Interviewer: The target is an ACB domain-containing protein from Streptomyces, or possibly one domain of it.

Target sequence: MSVGLDNPEFAQAAENIKRLTDTPDTDTRLKLYAYFQQAIIGDASTHAPAGTLDFAAKAKWHAWNEVRGMDQSEATLKYIELAKAVLQR

Starting binder: DEEEEDDEIERRLEEILPILKRILRDAKNDKGGGHSPAWDFFIEFLADIIHHLEEILRRRRKKQ

This is the structural model for those sequences.
Amino acid sequence: MSVGLDNPEFAQAAENIKRLTDTPDTDTRLKLYAYFQQAIIGDASTHAPAGTLDFAAKAKWHAWNEVRGMDQSEATLKYIELAKAVLQR
Amino acid sequence: DEEEEDDEIERRLEEILPILKRILRDAKNDKGGGHSPAWDFFIEFLADIIHHLEEILRRRRKKQ
């Protein structure tokens, strides 16, 4: 199975997000970010993002770090499932 | 080997970043997709990913 952007279903799911009529809630947005990053790169970096004034970026890093160890194929599927669930609203 | 994995990550980032930048640029040029809260979320989401990955790449290049 292809992972991340090499997976056409994943790439389409990411593209489809811009068709939402409403913004997903904060937890859903963080999960989308975390699964997306895990699917394309794998584990979060050991360093939090630079910029102490950017606590939103730190929240996203923490969400990504919570899925540390999830392989890229599982993260790819998780992203697709969550994006489809959000789009089904 | 951890060192080889780090080099592979850097090369993967160099491959992925132009693709993401293209997707972001195309989305911004999409006249039909602008100005909804969900479209704004997608743009911010993708821009944040690109910024974070660029920071990772810059730090790894400086470490050399």

Designer: All structures and outcomes here come from a prediction model rather than measurement, and real binding may differ.

Interviewer: The first mutant is R12K+L20G, in the binder's first helix. The starting design has no reliable pose, so neither residue has a known partner. What happens?

Designer: It ranks lower, and the start remains the baseline. The pose is still uncertain, so contacts offer no explanation, though glycine does tend to destabilize helices.

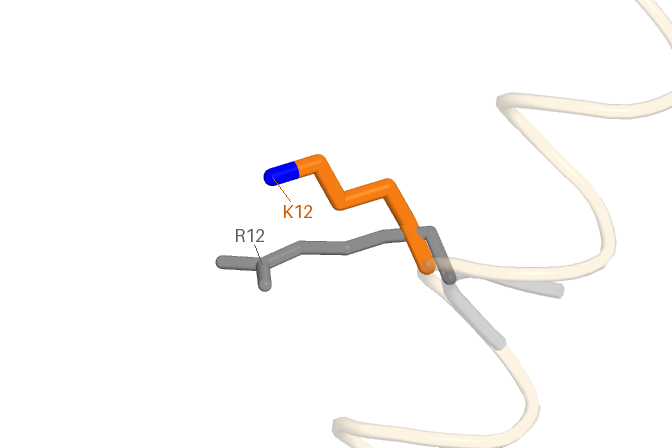
R12K with the old binder laid onto the new pose, the old side chain gray and the new one orange; target residues, blue in close-ups, are too distant to appear. In every panel, a dashed line is a polar contact in that particular model; the description keeps to bonds found in a majority of the models.

Interviewer: What about F42Y in the second helix, also without known partners?

Designer: A predicted gain, and the new baseline. A pose emerges, with Y42 against the target's E15, I17 and K18. Tyrosine keeps the ring and adds a hydroxyl, which may suit this partly charged surface.

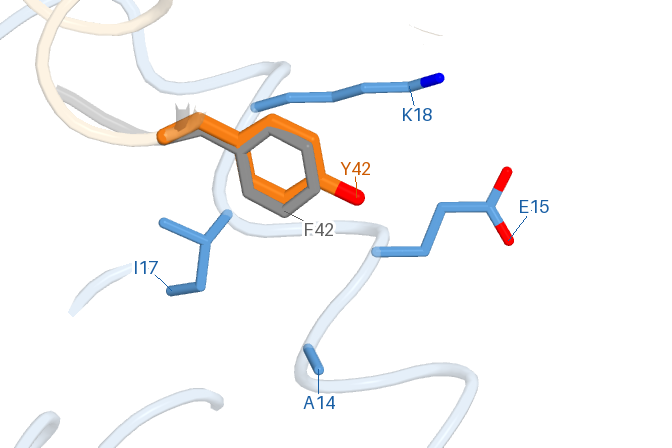
F42Y beside target A14, E15, I17 and K18.

Interviewer: In the first helix, I23 makes no consistent contact. How does I23M do?

Designer: It is predicted to bind better and is kept. Binder M23 and I19 both now reach target L5, while Y42 loses target E15. The longer, flexible methionine probably helps gather a hydrophobic cluster around that loop leucine.

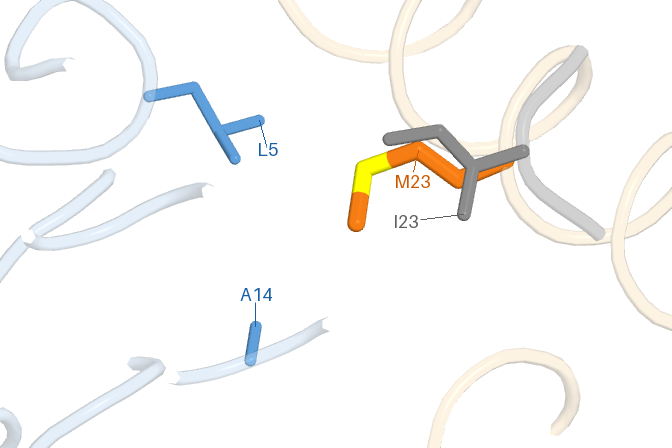
I23M with target L5 and A14.

Interviewer: And I56L, late in the second helix, where isoleucine has no stable partner?

Designer: It ranks about level, so I56 stays. Leucine finds no partner either, and a new contact between binder H52 and target P49 brings no evident benefit.

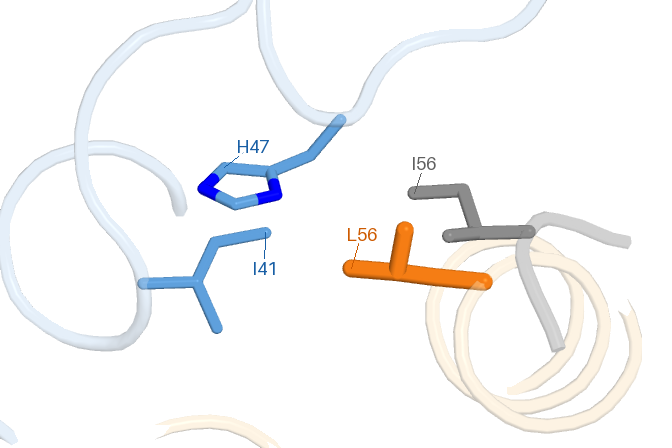
I56L near target I41 and H47.

Interviewer: Binder R12 now hydrogen-bonds to the backbone of target I41. What does R12K do alone?

Designer: Predicted affinity is essentially unchanged, and the baseline stands. Lysine rests against I41 instead, while binder I9, I56 and R59 pick up target H47, A48 and T52. The hydrogen bond seems dispensable. That casts suspicion on L20G in the first mutant, although the background differed.

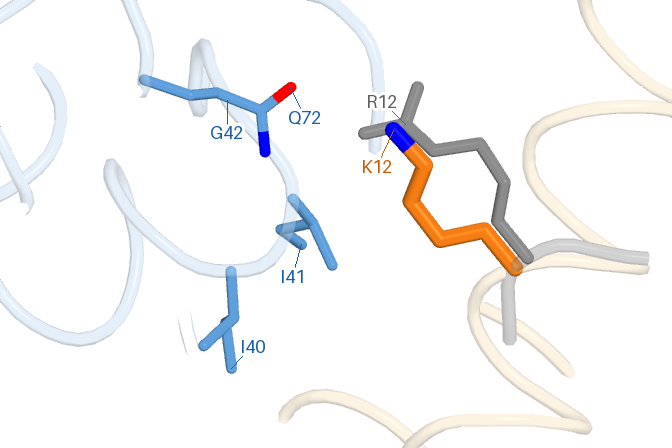
R12K with target I40, I41, G42 and Q72.

Interviewer: In the second helix, I49 lies against the target's Y33, F36 and Q37. What comes of I49K?

Designer: A large predicted loss, so it is dropped. The binder no longer has a reliable pose. Burying a charge against that largely aromatic patch is probably too costly.

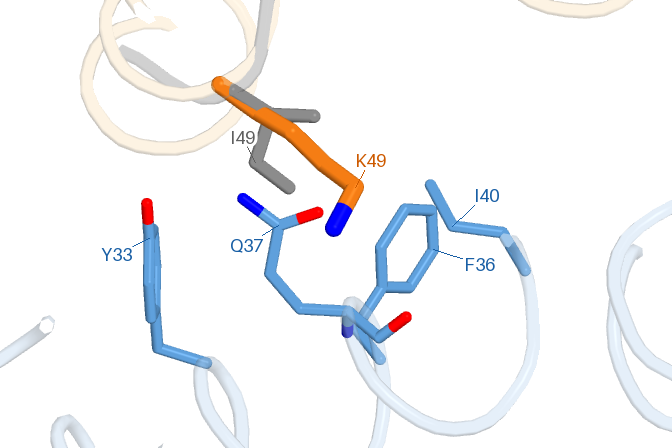
I49K laid onto the earlier design's pose, with target Y33, F36, Q37 and I40.

Interviewer: How about I9T, at a first-helix position with no lasting target contact?

Designer: It ranks much the same and isn't kept. Threonine makes no lasting contact either, so the interface seems indifferent to this swap.

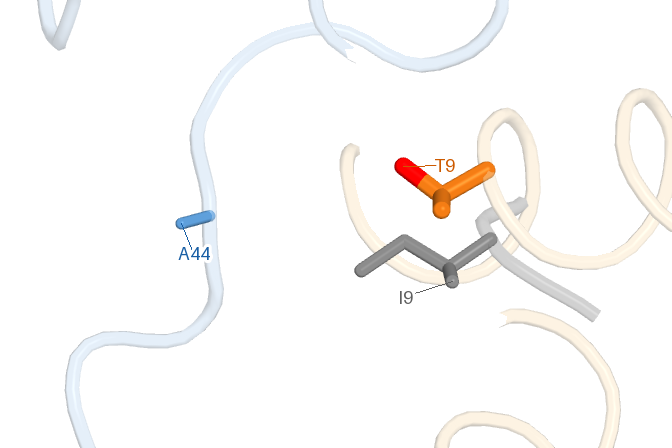
I9T near target A44.

Interviewer: Next is I16A+I49A. Binder I16, in the first helix, touches target I40, and I49 still sits on target Y33, F36 and Q37.

Designer: This mutant ranks higher and becomes the baseline. A16 only grazes target L5, and A49 only brushes target F36, Q37 and I41. Elsewhere, binder S36 and W39 hydrogen-bond to the backbone of target L20 and K18, and binder P37 meets target T23. Binder L20 loses target F36, and binder F41 loses target L32.

Smaller side chains may let the helices settle differently, though neither mutation can be credited alone. Position 49 apparently tolerates losing bulk far better than gaining charge.

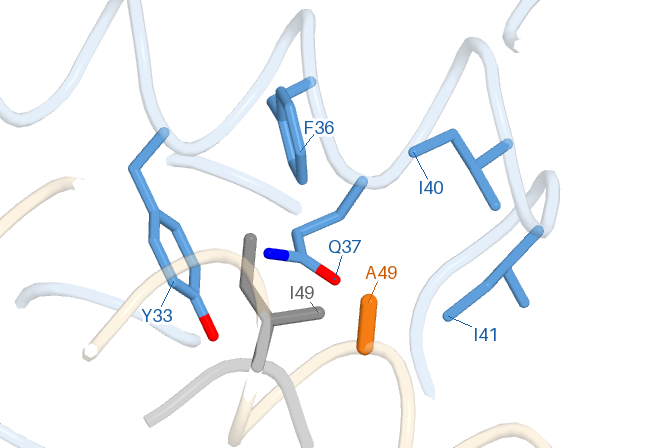
I49A with target Y33, F36, Q37, I40 and I41.

Interviewer: F45, in the second helix, contacts target L32, Y33 and F36, and its backbone hydrogen-bonds to Q37. What about F45T?

Designer: It is predicted to bind more tightly and is carried forward. Threonine keeps all of that except L32. Binder L20 moves from target I40 to F36, binder R12 hydrogen-bonds to target Q72, and the backbone of binder A38 bonds to target T23. Binder W39 loses its backbone bond, and binder F41 loses touch with target T23. Perhaps the big ring crowded a spot already lined with aromatics.

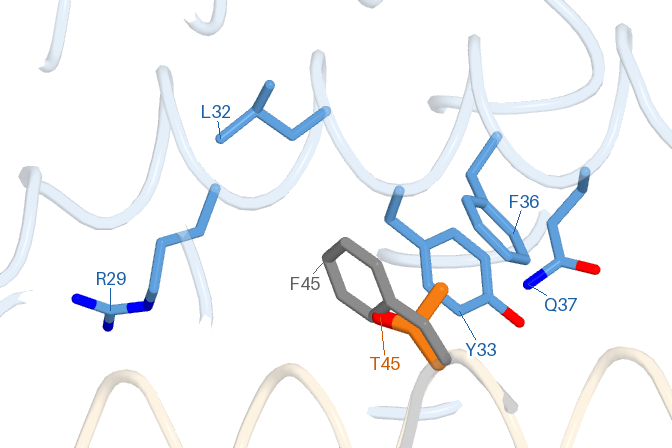
F45T among target R29, L32, Y33, F36 and Q37.

Interviewer: Now I19S+E44K+L46A+L53F. Binder I19 touches target L5. In the second helix, E44 forms a salt bridge with target K60, L46 lies on target F36, and L53 on target I41.

Designer: Predicted affinity is far lower, and none of these is kept. S19 still touches L5, but K44 and A46 lose their partners and F53 only skims I41. Binder M23 gains target F36. Charge repulsion and thinner hydrophobic packing could both contribute, but the blame can't be divided.

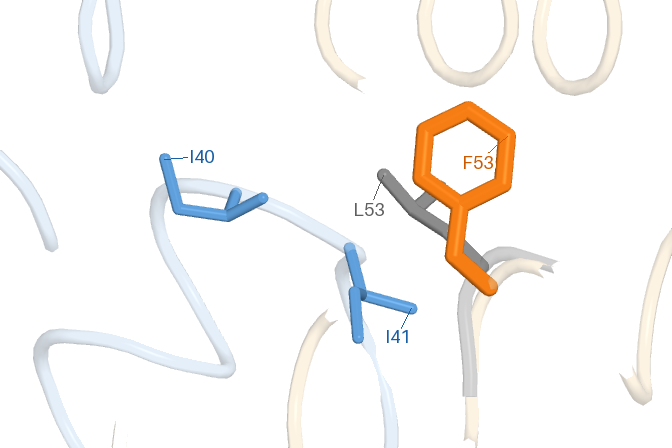
L53F beside target I40 and I41.

Interviewer: What of E15R+P18R+D26E+G33I? The first three are in the binder's first helix, G33 is in its loop, and none has a regular partner.

Designer: The combination gives a predicted gain and takes over as baseline. Binder R15 forms a salt bridge with target D6, and binder I33 lies along target K18 and R19, while binder R12 loses target Q72. Binder R18 and E26 make no regular contact. The new contacts may help, as may removing a proline from a helix, but no mutation is isolated.

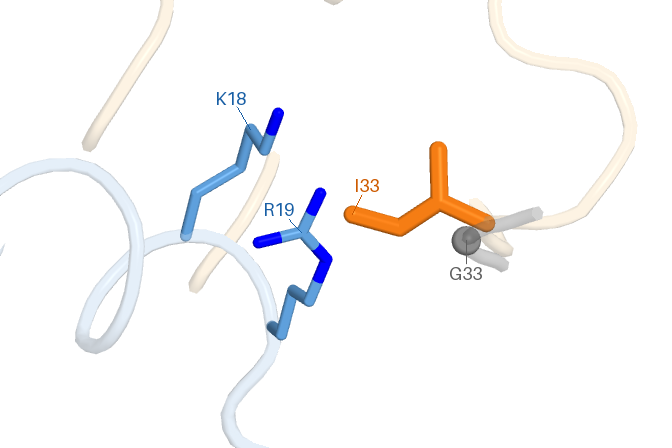
G33I alongside target K18 and R19.

Interviewer: Binder E44 still packs against target K60 and pairs with its charge. How does E44W fare?

Designer: It is predicted to bind worse, so glutamate stays. Tryptophan still touches K60 but cannot form the salt bridge, suggesting that contact alone doesn't replace the charge.

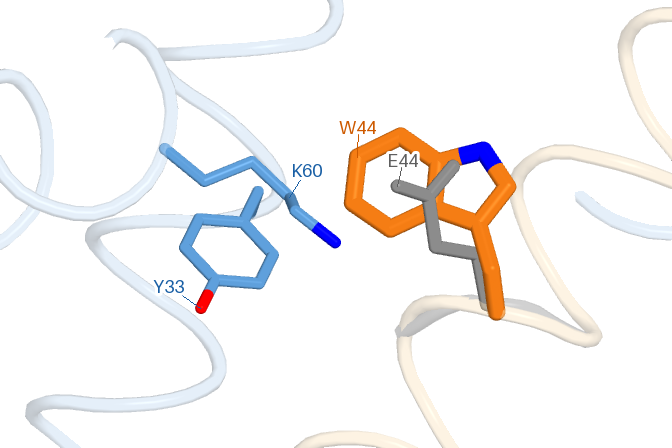
E44W with target Y33 and K60.

Interviewer: And F41Q, where the ring on the second helix rests on target R29 and Y33?

Designer: There is no clear change in rank, and F41 remains. Glutamine loses Y33 but lies against R29, hydrogen-bonding to its side chain and backbone. Those polar bonds seem to roughly repay the lost aromatic packing.

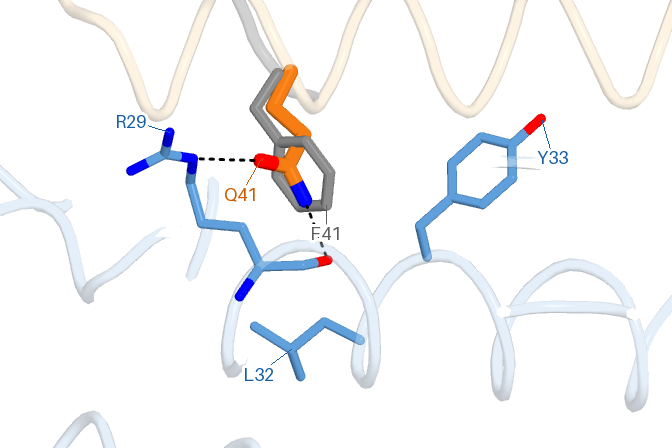
F41Q with target R29, L32 and Y33.

Interviewer: Take D6N+L20F, both in the first helix. Binder D6 has no settled contact, and binder L20 touches target L5 and F36.

Designer: That is predicted to bind better, and both are kept. F20 spans target L5, F36 and I40, while N6 has no partner. Binder R12 gains a salt bridge with target D6, and binder A49 and I56 pack against target F36 and I41, though binder M23 leaves L5. The larger ring plausibly fills the hydrophobic patch better, but removing a negative charge could help too.

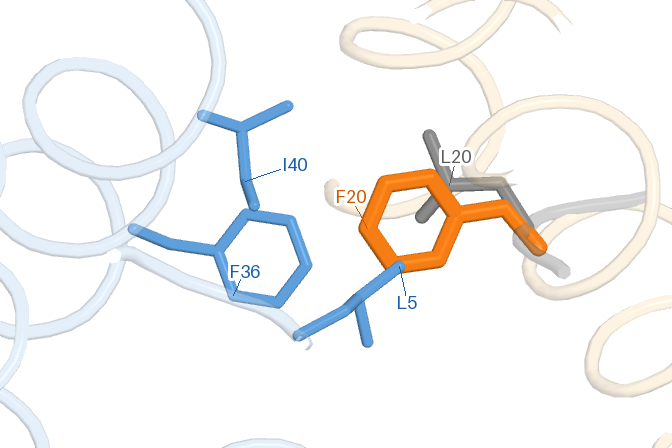
L20F with target L5, F36 and I40.

Interviewer: What happens with E44Y, again replacing the salt-bridge partner of target K60?

Designer: It ranks far lower and is discarded. Tyrosine holds no stable contact, and binder R12, A38 and A49 lose their salt bridge to target D6 and packing on target T23 and F36, respectively. The glutamate may help position the whole binder.

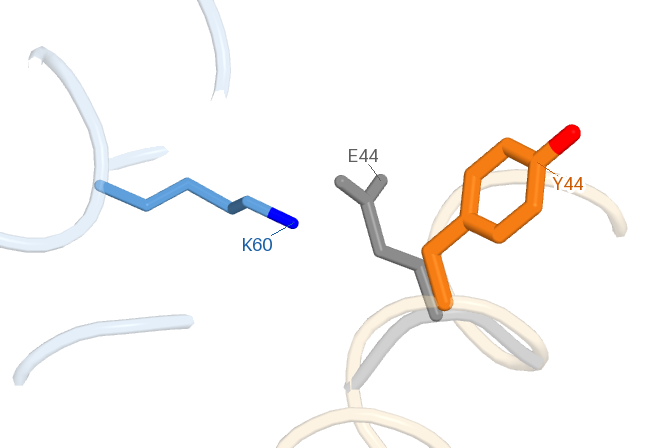
E44Y near target K60.

Interviewer: And I19M+E44K, with binder I19 on target L5 and E44 paired with target K60?

Designer: It is predicted to bind more weakly, so the baseline holds. M19 keeps L5, but K44 has no partner, and binder R15 loses its bridge to target D6. Lysine facing lysine is the likelier cause, since every mutant lacking E44 ranks lower, though methionine isn't cleared.

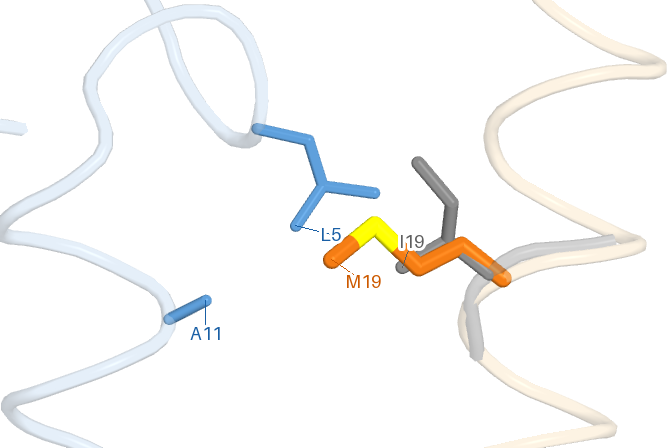
I19M with target L5 and A11.

Interviewer: Binder I56 now sits against target I41. What does I56L do in this setting?

Designer: Predicted affinity hardly moves, and I56 is retained. Leucine touches I41 too, so either aliphatic side chain seems adequate. Binder F41 gains target I17, while binder S36 loses its bond to the backbone of target L20.

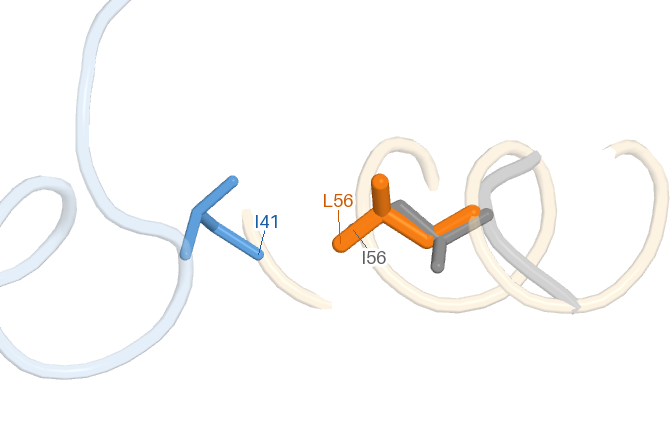
I56L against target I41.

Interviewer: Which design comes out best overall?

Designer: The baseline reached with D6N+L20F, which also carries E15R, I16A, P18R, I23M, D26E, G33I, F42Y, F45T and I49A. It ranks far above the start and has a confidently predicted interface.

Final binder: DEEEENDEIERRLERALRIFKRMLREAKNDKGIGHSPAWDFYIETLADAIHHLEEILRRRRKKQ

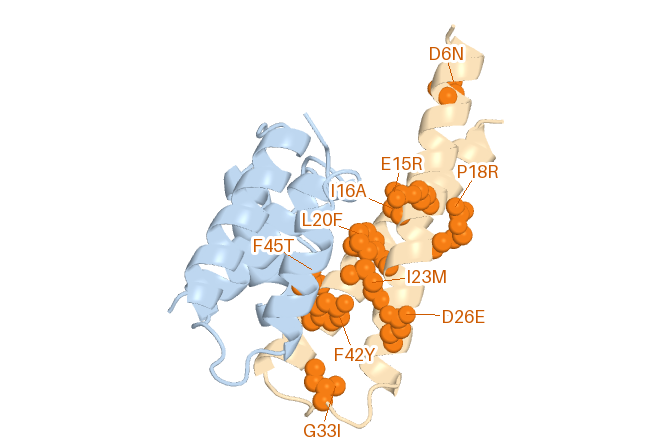
The whole final complex, with the target pale blue, the binder pale orange and side chains that differ from the start as orange spheres.

Interviewer: So what does this target want from a binder?

Designer: The predictions favor hydrophobic cover for the target's L5, F36, I40 and I41, supplied by binder I19, F20, L46, L53 and I56. Near the target's Y33, F36 and Q37, they favor a compact threonine at binder position 45 and accept alanine at 49. Binder Y42 suits the surface around target E15 and K18, and position 41 takes phenylalanine or glutamine against target R29. Around the binder's loop, I33 lies on target K18 and R19, while S36 and A38 hydrogen-bond to target L20 and T23.

The modelled charges are complementary, with binder E44 and D48 facing target K60, and binder R12 and R15 facing target D6. Of these, the acid at 44 has the strongest support. The predictions argue against a charge buried at 49, an aromatic or lysine at 44 and, less certainly, glycine at 20.